# Editing a minibinder against ribonuclease VapC

The target was ribonuclease VapC from an unclassified Acidobacteriota bacterium.

Target sequence: MIAVDTSVWVSALRGRSDAIAATLKSLLDADEVVLPLPVRLELMAGVARSQRAALRRALTGLPVVFPTEETWAIVEGWIEPAASAGFRFGQTDLLIAALASEVDALVWSLDTDFQQLESLEFVRRYDTGVTPAPHVG

Starting sequence of the 89-residue binder: MSPEEKERKRKRMQFFITLMTFEFQAEVAEFQREIAEGNPDPEEAREAYEFFMREYEEFKGPDFGPTPKQWAELDEVKREFEAILEAVQ

Computed backbone of the complex, before any changes:
């Protein structure tokens, strides 16, 4: 199972990479995709108001991973290791990683923060061999 | 593949088609706005149309299965893109 982050969805939907779009379609075809709740929320927020009801109905086509008290306990347990390593993670990225770890899913994201999360063994990444261009900053 | 497995796959692919259709509708609206403002970008419009047509043709394949309502939406997007290309050439 692959937890597909919003950055990958947006890249595929906007035609920024044929390789990403093809891989995402292959994973959807194979029933390998899960939606962490934060990603579902970002996709909902990204469509026009008039489209939200239709998108909500279409979302029943994919499994969604909802946070529980155990999810938040995982995130809390990561606070000290992250601080000791000098990393500052966004709350959304931590939650996505925790949800993915709970269902033993790999995370597919174009956000380099997930490389850092993987280096701490919080999550494993799905490696397609597609590397985004380096960003200055 | 069982009938239940085929139906689940169809629902997953319909979710993808729904998101794609909404993104194409947003792109069309943006190009129409640029034309109305006198600031079109013909190369960008052509590239977007080529991407749309690749997806449109792929949706005819056995892996997707848009509903009749989804096809009506996609056909409207197609007509709108074609009008955009004519307007910016």
């Amino acid at each position: 199972m692959i937890a597909v982050d919003t950055s990958v969805w947006v890249s595929a939907l906007r035609g920024r990479s044929d390789a990403i779009a093809a891989t995402l379609k292959s994973l959807l075809d194979a029933d390998e995709v899960v939606l962490p709740l934060p990603v579902r929320l970002e996709l909902m927020a990204g469509v026009a108001r008039s489209q939200r009801a239709a998108l909500r109905r279409a979302l029943t086509g994919l499994p969604v991973v909802f946070p529980t008290e155990e999810t938040w306990a995982i995130v809390e347990g990561w606070i000290e290791p992250a601080a000791s390593a000098g990393f500052r993670f966004g709350q959304t990225d931590l939650l996505i990683a925790a949800l993915a770890s709970e269902v033993d899913a790999l995370v597919w994201s174009l956000d380099t923060d997930f490389q850092q999360l993987e280096s701490l063994e919080f999550v494993r990444r799905y490696d397609t061999g597609v590397t985004p261009a380096p960003h200055v900053g | 593949m069982s009938p239940e497995e085929k139906e689940r796959k169809r629902k997953r692919m319909q979710f993808f088609i729904t998101l794609m259709t909404f993104e194409f509708q947003a792109e069309v609206a943006e190009f129409q706005r640029e034309i109305a403002e006198g600031n079109p970008d013909p190369e960008e419009a052509r590239e977007a149309y080529e991407f749309f047509m690749r997806e449109y043709e792929e949706f005819k394949g056995p892996d997707f299965g848009p509903t009749p309502k989804q096809w009506a939406e996609l056909d409207e997007v197609k007509r709108e893109f074609e009008a955009i290309l004519e307007a910016v050439q």

All structures and binding changes described here were predicted by computer, and none was measured.

## 1. E23T, E58A and G65F

The E23T/E58A/G65F mutant looked like a better binder than the starting sequence in the prediction. In the binder's first helix, E23 had touched target L13 and formed a salt bridge with target R14, whereas threonine kept only the L13 contact. E58A, in the second helix, removed a salt bridge to target K25, and loop position 65 had no lasting contact before or after. The lost bridges were evidently dispensable, but the contacts did not explain the gain. This mutant became the parent sequence, the base for further edits.

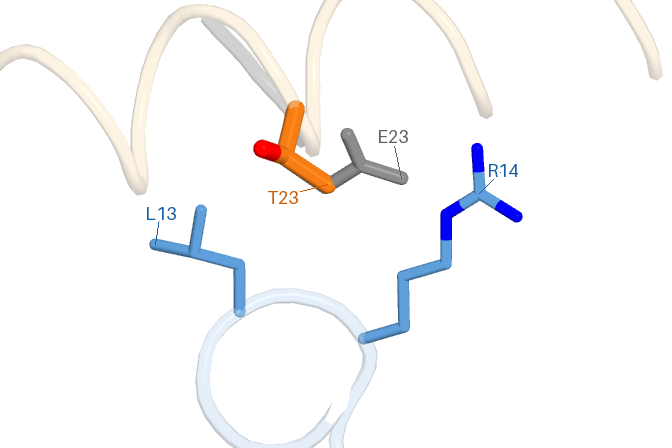
E23T near target L13 and R14, with the old side chain in gray, the new one in orange and target residues in blue. Each close-up shows one of several predicted models, with close polar atoms joined by dashes; the description keeps to bonds found in a majority of the models.

## 2. F15E, F22S and E55Q

Here F15E, F22S and E55Q were examined, and predicted binding was greatly diminished, with no reliable bound structure. In the first helix, F15 had lain against target W9, L55, A58, L59 and L62, and F22 against target V47, Q51 and L55. Binder E55 had paired with target K25. Putting charged and polar groups against a largely hydrophobic surface was probably costly, because they would shed water without finding good partners. The parent sequence was kept.

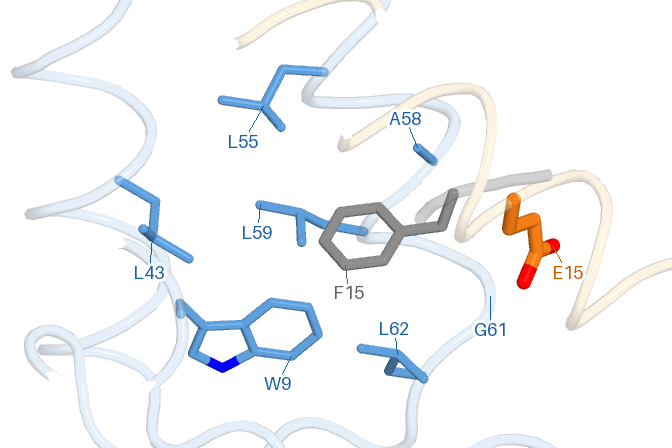
F15E beside target W9, L55, A58, L59 and L62.

## 3. K9Y, F15W and F51Y

With K9Y, F15W and F51Y in the sequence, expected affinity was far lower, and the mutant was dropped. The model could not place it with confidence. Tyrosine could not reproduce the salt bridge from binder K9 to target D29. Tryptophan may have crowded the hydrophobic site at binder position 15, while F51Y added a hydroxyl to a ring that had rested against target L13, R14 and G15. Any of these could have been responsible.

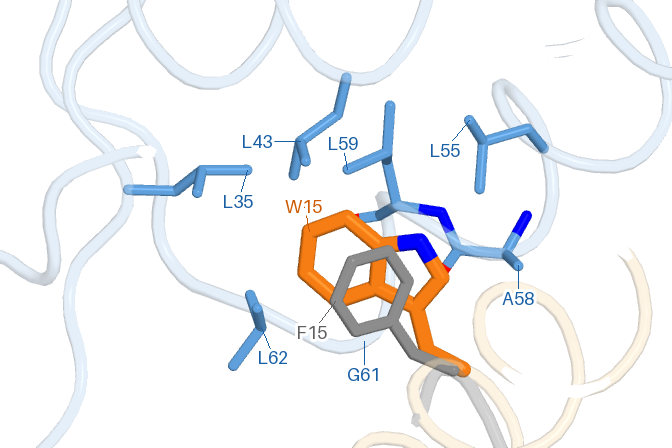
F15W, overlaid on the parent sequence's pose, near target L55, A58, L59 and L62.

## 4. R12K and L19S

Incorporating R12K and L19S sharply reduced predicted affinity and left the binding mode uncertain. Binder R12 had hydrogen-bonded to the backbone of target L28 and D29, formed a salt bridge with target D31 and touched target L62. Lysine retains the charge but lacks arginine's flat guanidinium group, which can donate hydrogen bonds in several directions. Serine, meanwhile, was a small, polar substitute for binder L19 against target W9, L13 and L55. Neither edit was carried forward.

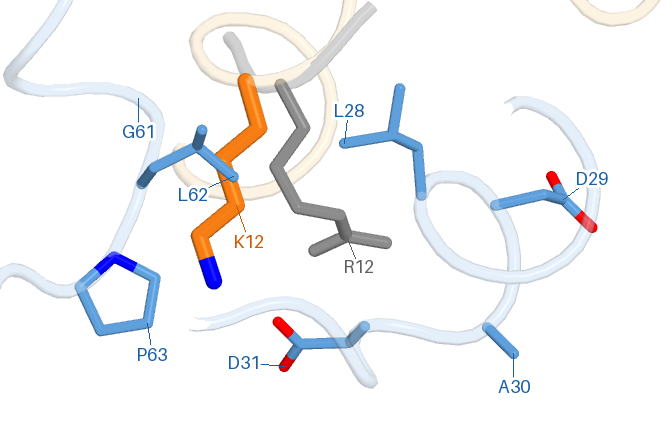
R12K, overlaid on the parent sequence's pose, near target L28, D29, D31 and L62.

## 5. R12M, T23V and F51Y

The modelled outcome of R12M, T23V and F51Y was a strongly destabilized complex, without a dependable structure. Methionine could supply neither the charge nor the side-chain hydrogen bonds of binder R12, making it a plausible cause. However, T23V also removed a hydroxyl beside target L13, and F51Y again altered the second helix's aromatic contact. The parent sequence stayed in place.

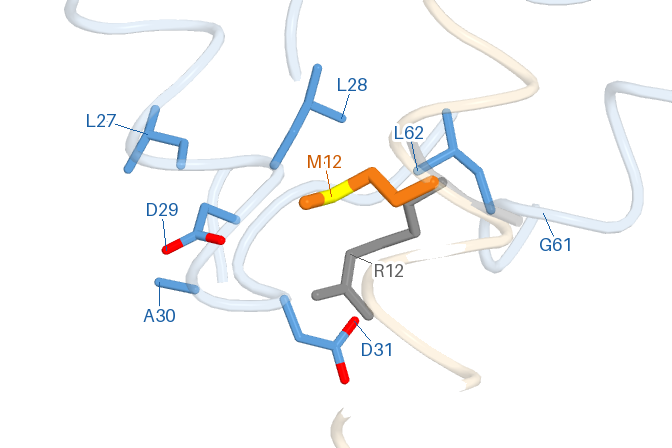
R12M, overlaid on the parent sequence's pose, near target L28, D29 and D31.

## 6. F22V

The F22V mutant looked like a far worse binder than the parent sequence, with no credible complex predicted, and was discarded. As a lone edit, it showed how much depended on binder F22. Valine is also hydrophobic, but it is short and less suited to a helix, and it probably could not span target V47, Q51 and L55 as the ring had. F22S might therefore have been enough to account for the loss in mutant 2.

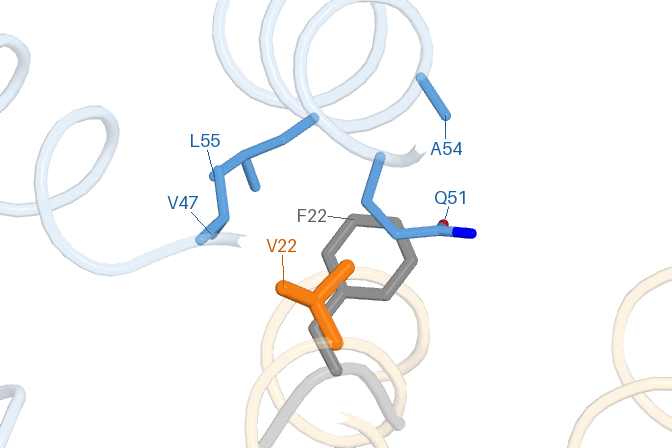
F22V facing target V47, Q51, A54 and L55.

## 7. K11T, F22I and F51Q

When K11T, F22I and F51Q were examined, computed binding was severely diminished and the binder's placement became unreliable. Binder K11 had only grazed target G61, but the other edits removed aromatic rings from the interface. The result fitted the idea that a branched aliphatic side chain could not replace binder F22, although losing binder F51 from target L13, R14 and G15 may also have mattered. These edits were left behind.

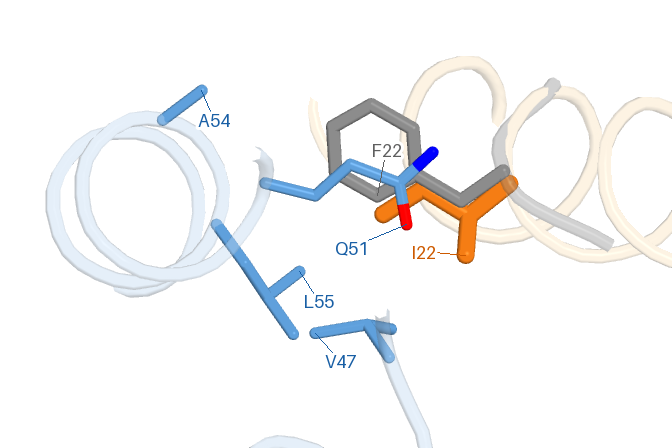
F22I, overlaid on the parent sequence's pose, near target V47, Q51, A54 and L55.

## 8. F64W

Once F64W was in the sequence, predicted affinity was higher. This binder loop residue lay against target K25 both before and after the edit. Tryptophan's larger, electron-rich ring system may have covered the lysine's hydrocarbon stem more fully or interacted more favorably with its charge. The gain belonged to this edit alone, and the mutant became the parent sequence.

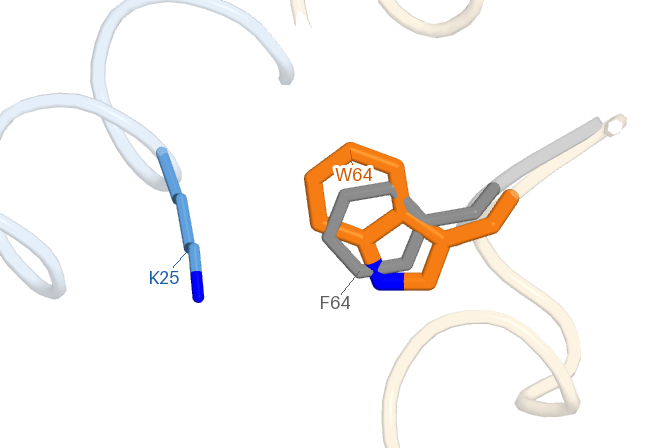
F64W beside target K25.

## 9. M20Y and Q89S

Incorporating M20Y and Q89S boosted expected affinity, and both were carried forward. In the first helix, M20 had touched target L13, and tyrosine reached target A12 as well. Binder M13 also gained contact with target K25, and binder F16 with target W9 and L13, while binder E55 lost its bridge to target K25. The binder's last residue, 89, made no lasting contact in either form. Broader packing around the tyrosine was thus the likelier explanation, though M20Y was not tested alone.

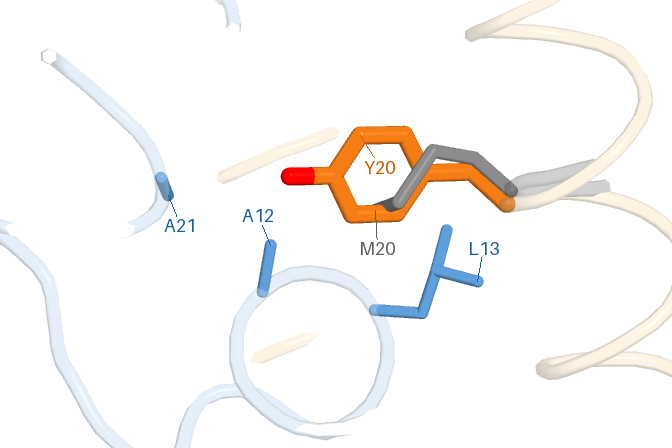
M20Y near target A12, L13 and A21.

## 10. K6E and F15A

The computed outcome of K6E and F15A was an essentially unchanged stability of the complex, so the parent sequence was retained. Binder position 6 stayed out of steady contact. Of the broad hydrophobic patch under binder F15, alanine touched only target A58. Binder E55 also came close to target D18, a like charge.

Despite its many contacts, the ring at position 15 was expendable. If that position had contributed to the losses in mutants 2 and 3, added charge or bulk was a likelier reason than the absence of phenylalanine.

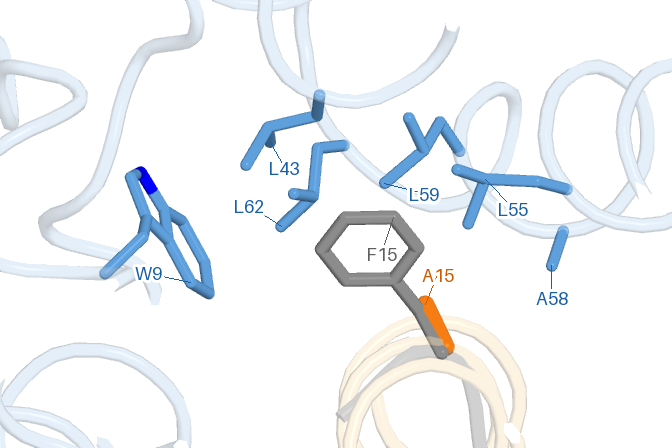
F15A facing target W9, L55, A58, L59 and L62.

## 11. I17V

In the prediction, the I17V mutant looked like neither a better nor a worse binder than the parent sequence. Although position 17 lay in the binder's first helix, neither side chain engaged the target, so trimming a methyl group presumably left the interface alone. The edit was not adopted.

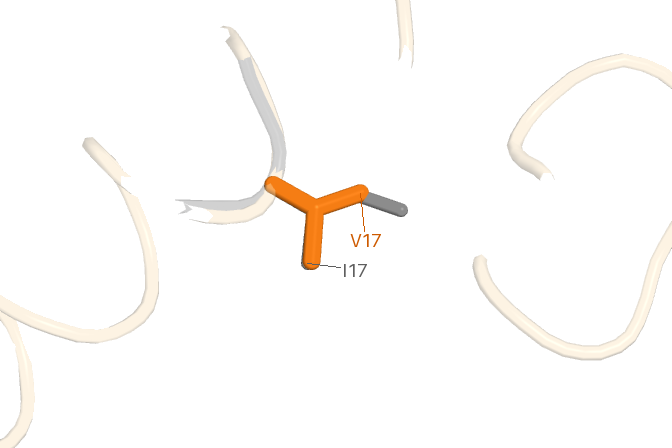
I17V, with no target residue close enough to be drawn.

## 12. R12F, M13R and T23Y

Here R12F, M13R and T23Y were examined. Predicted binding fell steeply, no trustworthy complex emerged, and the mutant was set aside. Phenylalanine could not maintain the polar links from binder R12 to target L28, D29 and D31. M13R placed a positive charge where methionine had touched target L28 and the likewise positive K25, and T23Y added bulk beside target L13. Repulsion and crowding may both have compounded the loss of the arginine.

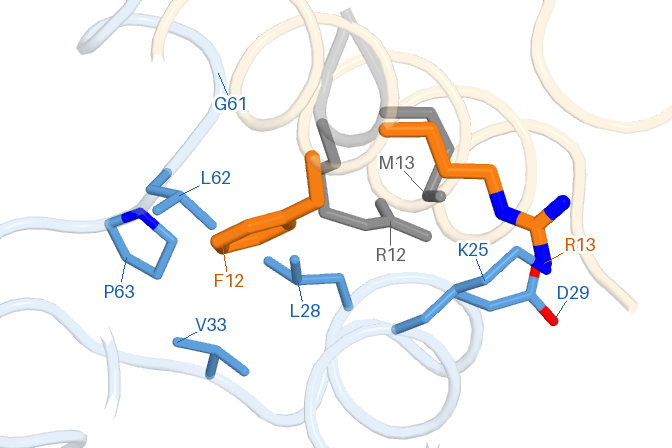
R12F and M13R, overlaid on the parent sequence's pose, near target K25, L28, D29 and L62.

## 13. K6E, F15A and E55Q

With K6E, F15A and E55Q in place, modelled affinity was higher, and this mutant became the parent sequence. It differed from mutant 10 only by E55Q, so that edit made the difference in this background. Binder E55 had already lost its partner, target K25, and in mutant 10 it had sat near target D18. Neutral glutamine merely brushed that aspartate and probably relieved the repulsion.

Binder E6 still made no steady contact, and binder A15 again touched target A58. Elsewhere, binder E27 and E44 formed salt bridges with target R16. Binder F51 shifted from target L13 and R14 to that same arginine, and binder F16 lost contact with target L13.

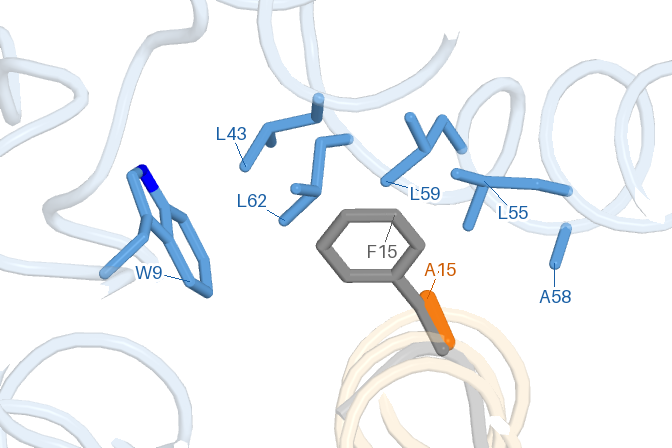
F15A near target L55, A58, L59 and L62.

## 14. K9M, A48F and R54M

Incorporating K9M, A48F and R54M greatly reduced predicted affinity, and none was kept. The methionines eliminated the salt bridges from binder K9 to target D29 and from binder R54 to target D18, leaving only faint contacts. In the second helix, A48 had grazed target R16, while phenylalanine grazed target R14 instead. Packing along the first helix also shifted, with binder F16 leaving target K25. Depriving the target's aspartates of their positive partners was a reasonable explanation, but the added ring could have contributed.

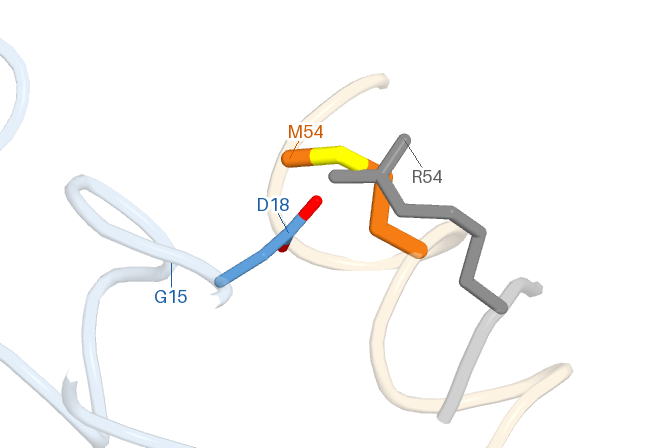
R54M near target G15 and D18.

## 15. R10K and I17V

The predicted outcome of R10K and I17V was a complex about as stable as before. Both were conservative edits in the first helix, and neither position had a steady target contact before or after, which probably explained the lack of effect. The parent sequence was unchanged.

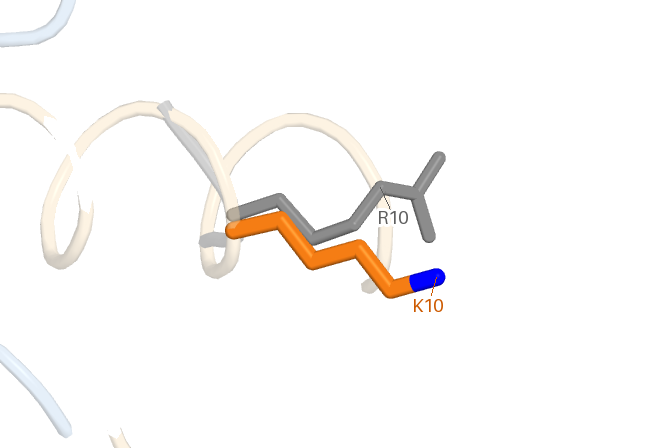
R10K, with no target residue near enough to be shown.

## 16. T21V and P66A

The T21V/P66A mutant was predicted to bind about as well as the parent sequence and did not replace it. T21V exchanged a hydroxyl for a methyl group in the first helix, and P66A removed a rigid proline from a binder loop. Neither the old nor the new residues held on to the target, so the interface apparently had little to gain or lose.

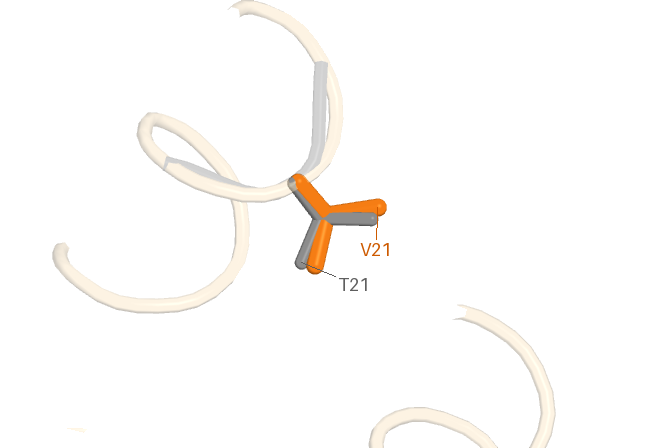
T21V, with no target residue within drawing range.

## 17. F16L and E47K

When F16L and E47K were examined, computed binding was largely unaffected, and the edits were not retained. Binder F16 had touched target W9, L24, K25 and L28, of which leucine kept K25 and L28. E47K, in the second helix, removed a marginal contact with target R16, and binder E27 lost its bridge to that residue. Other packing shifted: binder A15 moved from target A58 to L59, binder L19 reached target L43, and binder F51 regained target R14. These new contacts may have offset the losses.

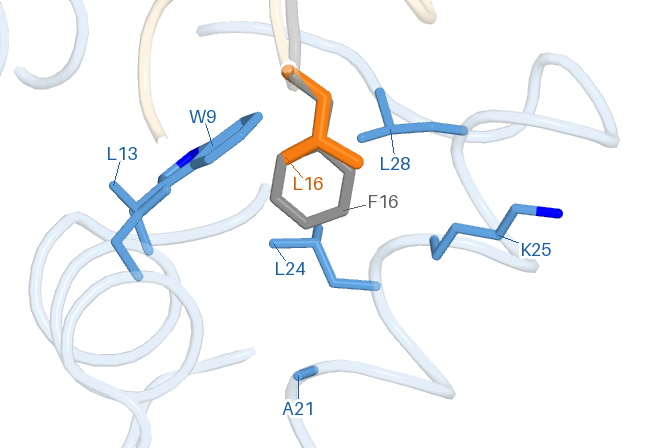
F16L near target W9, L24, K25 and L28.

## 18. R10K and A48V

Once R10K and A48V were in the sequence, expected affinity was lower, and the parent sequence was kept. Binder position 10 remained out of contact and R10K had been tolerated in mutant 15, which pointed to A48V. Valine pressed against target R16 where alanine had only skimmed it. Binder E27 lost its bridge to that arginine, and binder F16 moved from target K25 to L13. The extra bulk may have disturbed the fit around target R16, although the broken bridge alone was an incomplete explanation, since mutant 17 had lost it too.

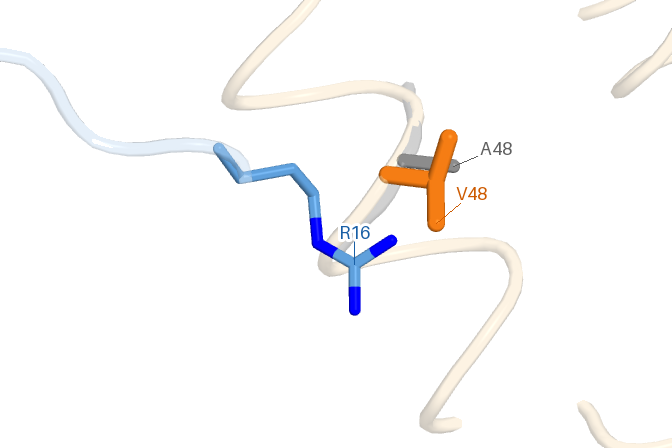
A48V beside target R16.

## What the predictions favored against this target

The best design was mutant 13, which carried K6E, F15A, M20Y, E23T, E55Q, E58A, F64W, G65F and Q89S. It was predicted to bind far better than the starting sequence, with a confidently modelled interface.

Final sequence: MSPEEEERKRKRMQAFITLYTFTFQAEVAEFQREIAEGNPDPEEAREAYEFFMRQYEAFKGPDWFPTPKQWAELDEVKREFEAILEAVS

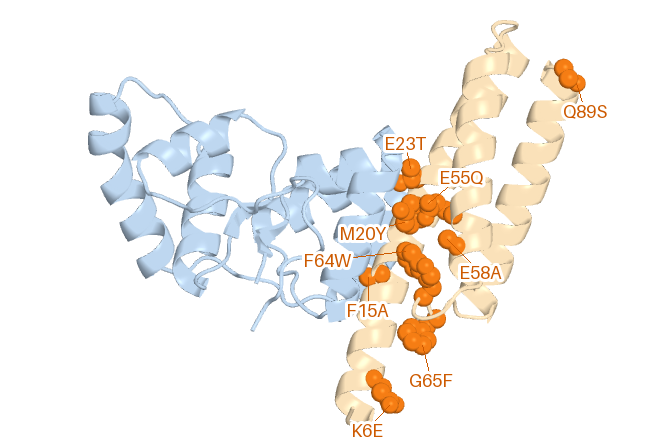
The whole final complex, with the target in pale blue, the binder in pale orange and the side chains that differ from the start as orange spheres.

The predictions favored a first helix that laid hydrophobic side chains along the target. The clearest need was phenylalanine at binder position 22, against target V47, Q51, A54 and L55. Binder L19 covered target W9, L13 and L55, and binder M13 and F16 met target K25 and L28, with leucine tolerated at 16. Larger aromatics were favored at binder position 64, over target K25, and probably at 20, over target L13. Alanine sufficed at binder position 15.

Around this core, the favored design complemented the target's charges. Binder K9, R12 and R54 paired with target D29, D31 and D18, respectively, while binder E27, E44 and F51 surrounded target R16. Neutral glutamine was preferred to glutamate at binder position 55, near target D18.

The predictions argued most directly against shrinking binder F22. They also cautioned against replacing binder K9, R12, L19, F51 or R54, putting charge or extra bulk at 15, and enlarging binder A48, although each of those edits was tested only in combination. Conservative edits away from the interface offered no predicted benefit.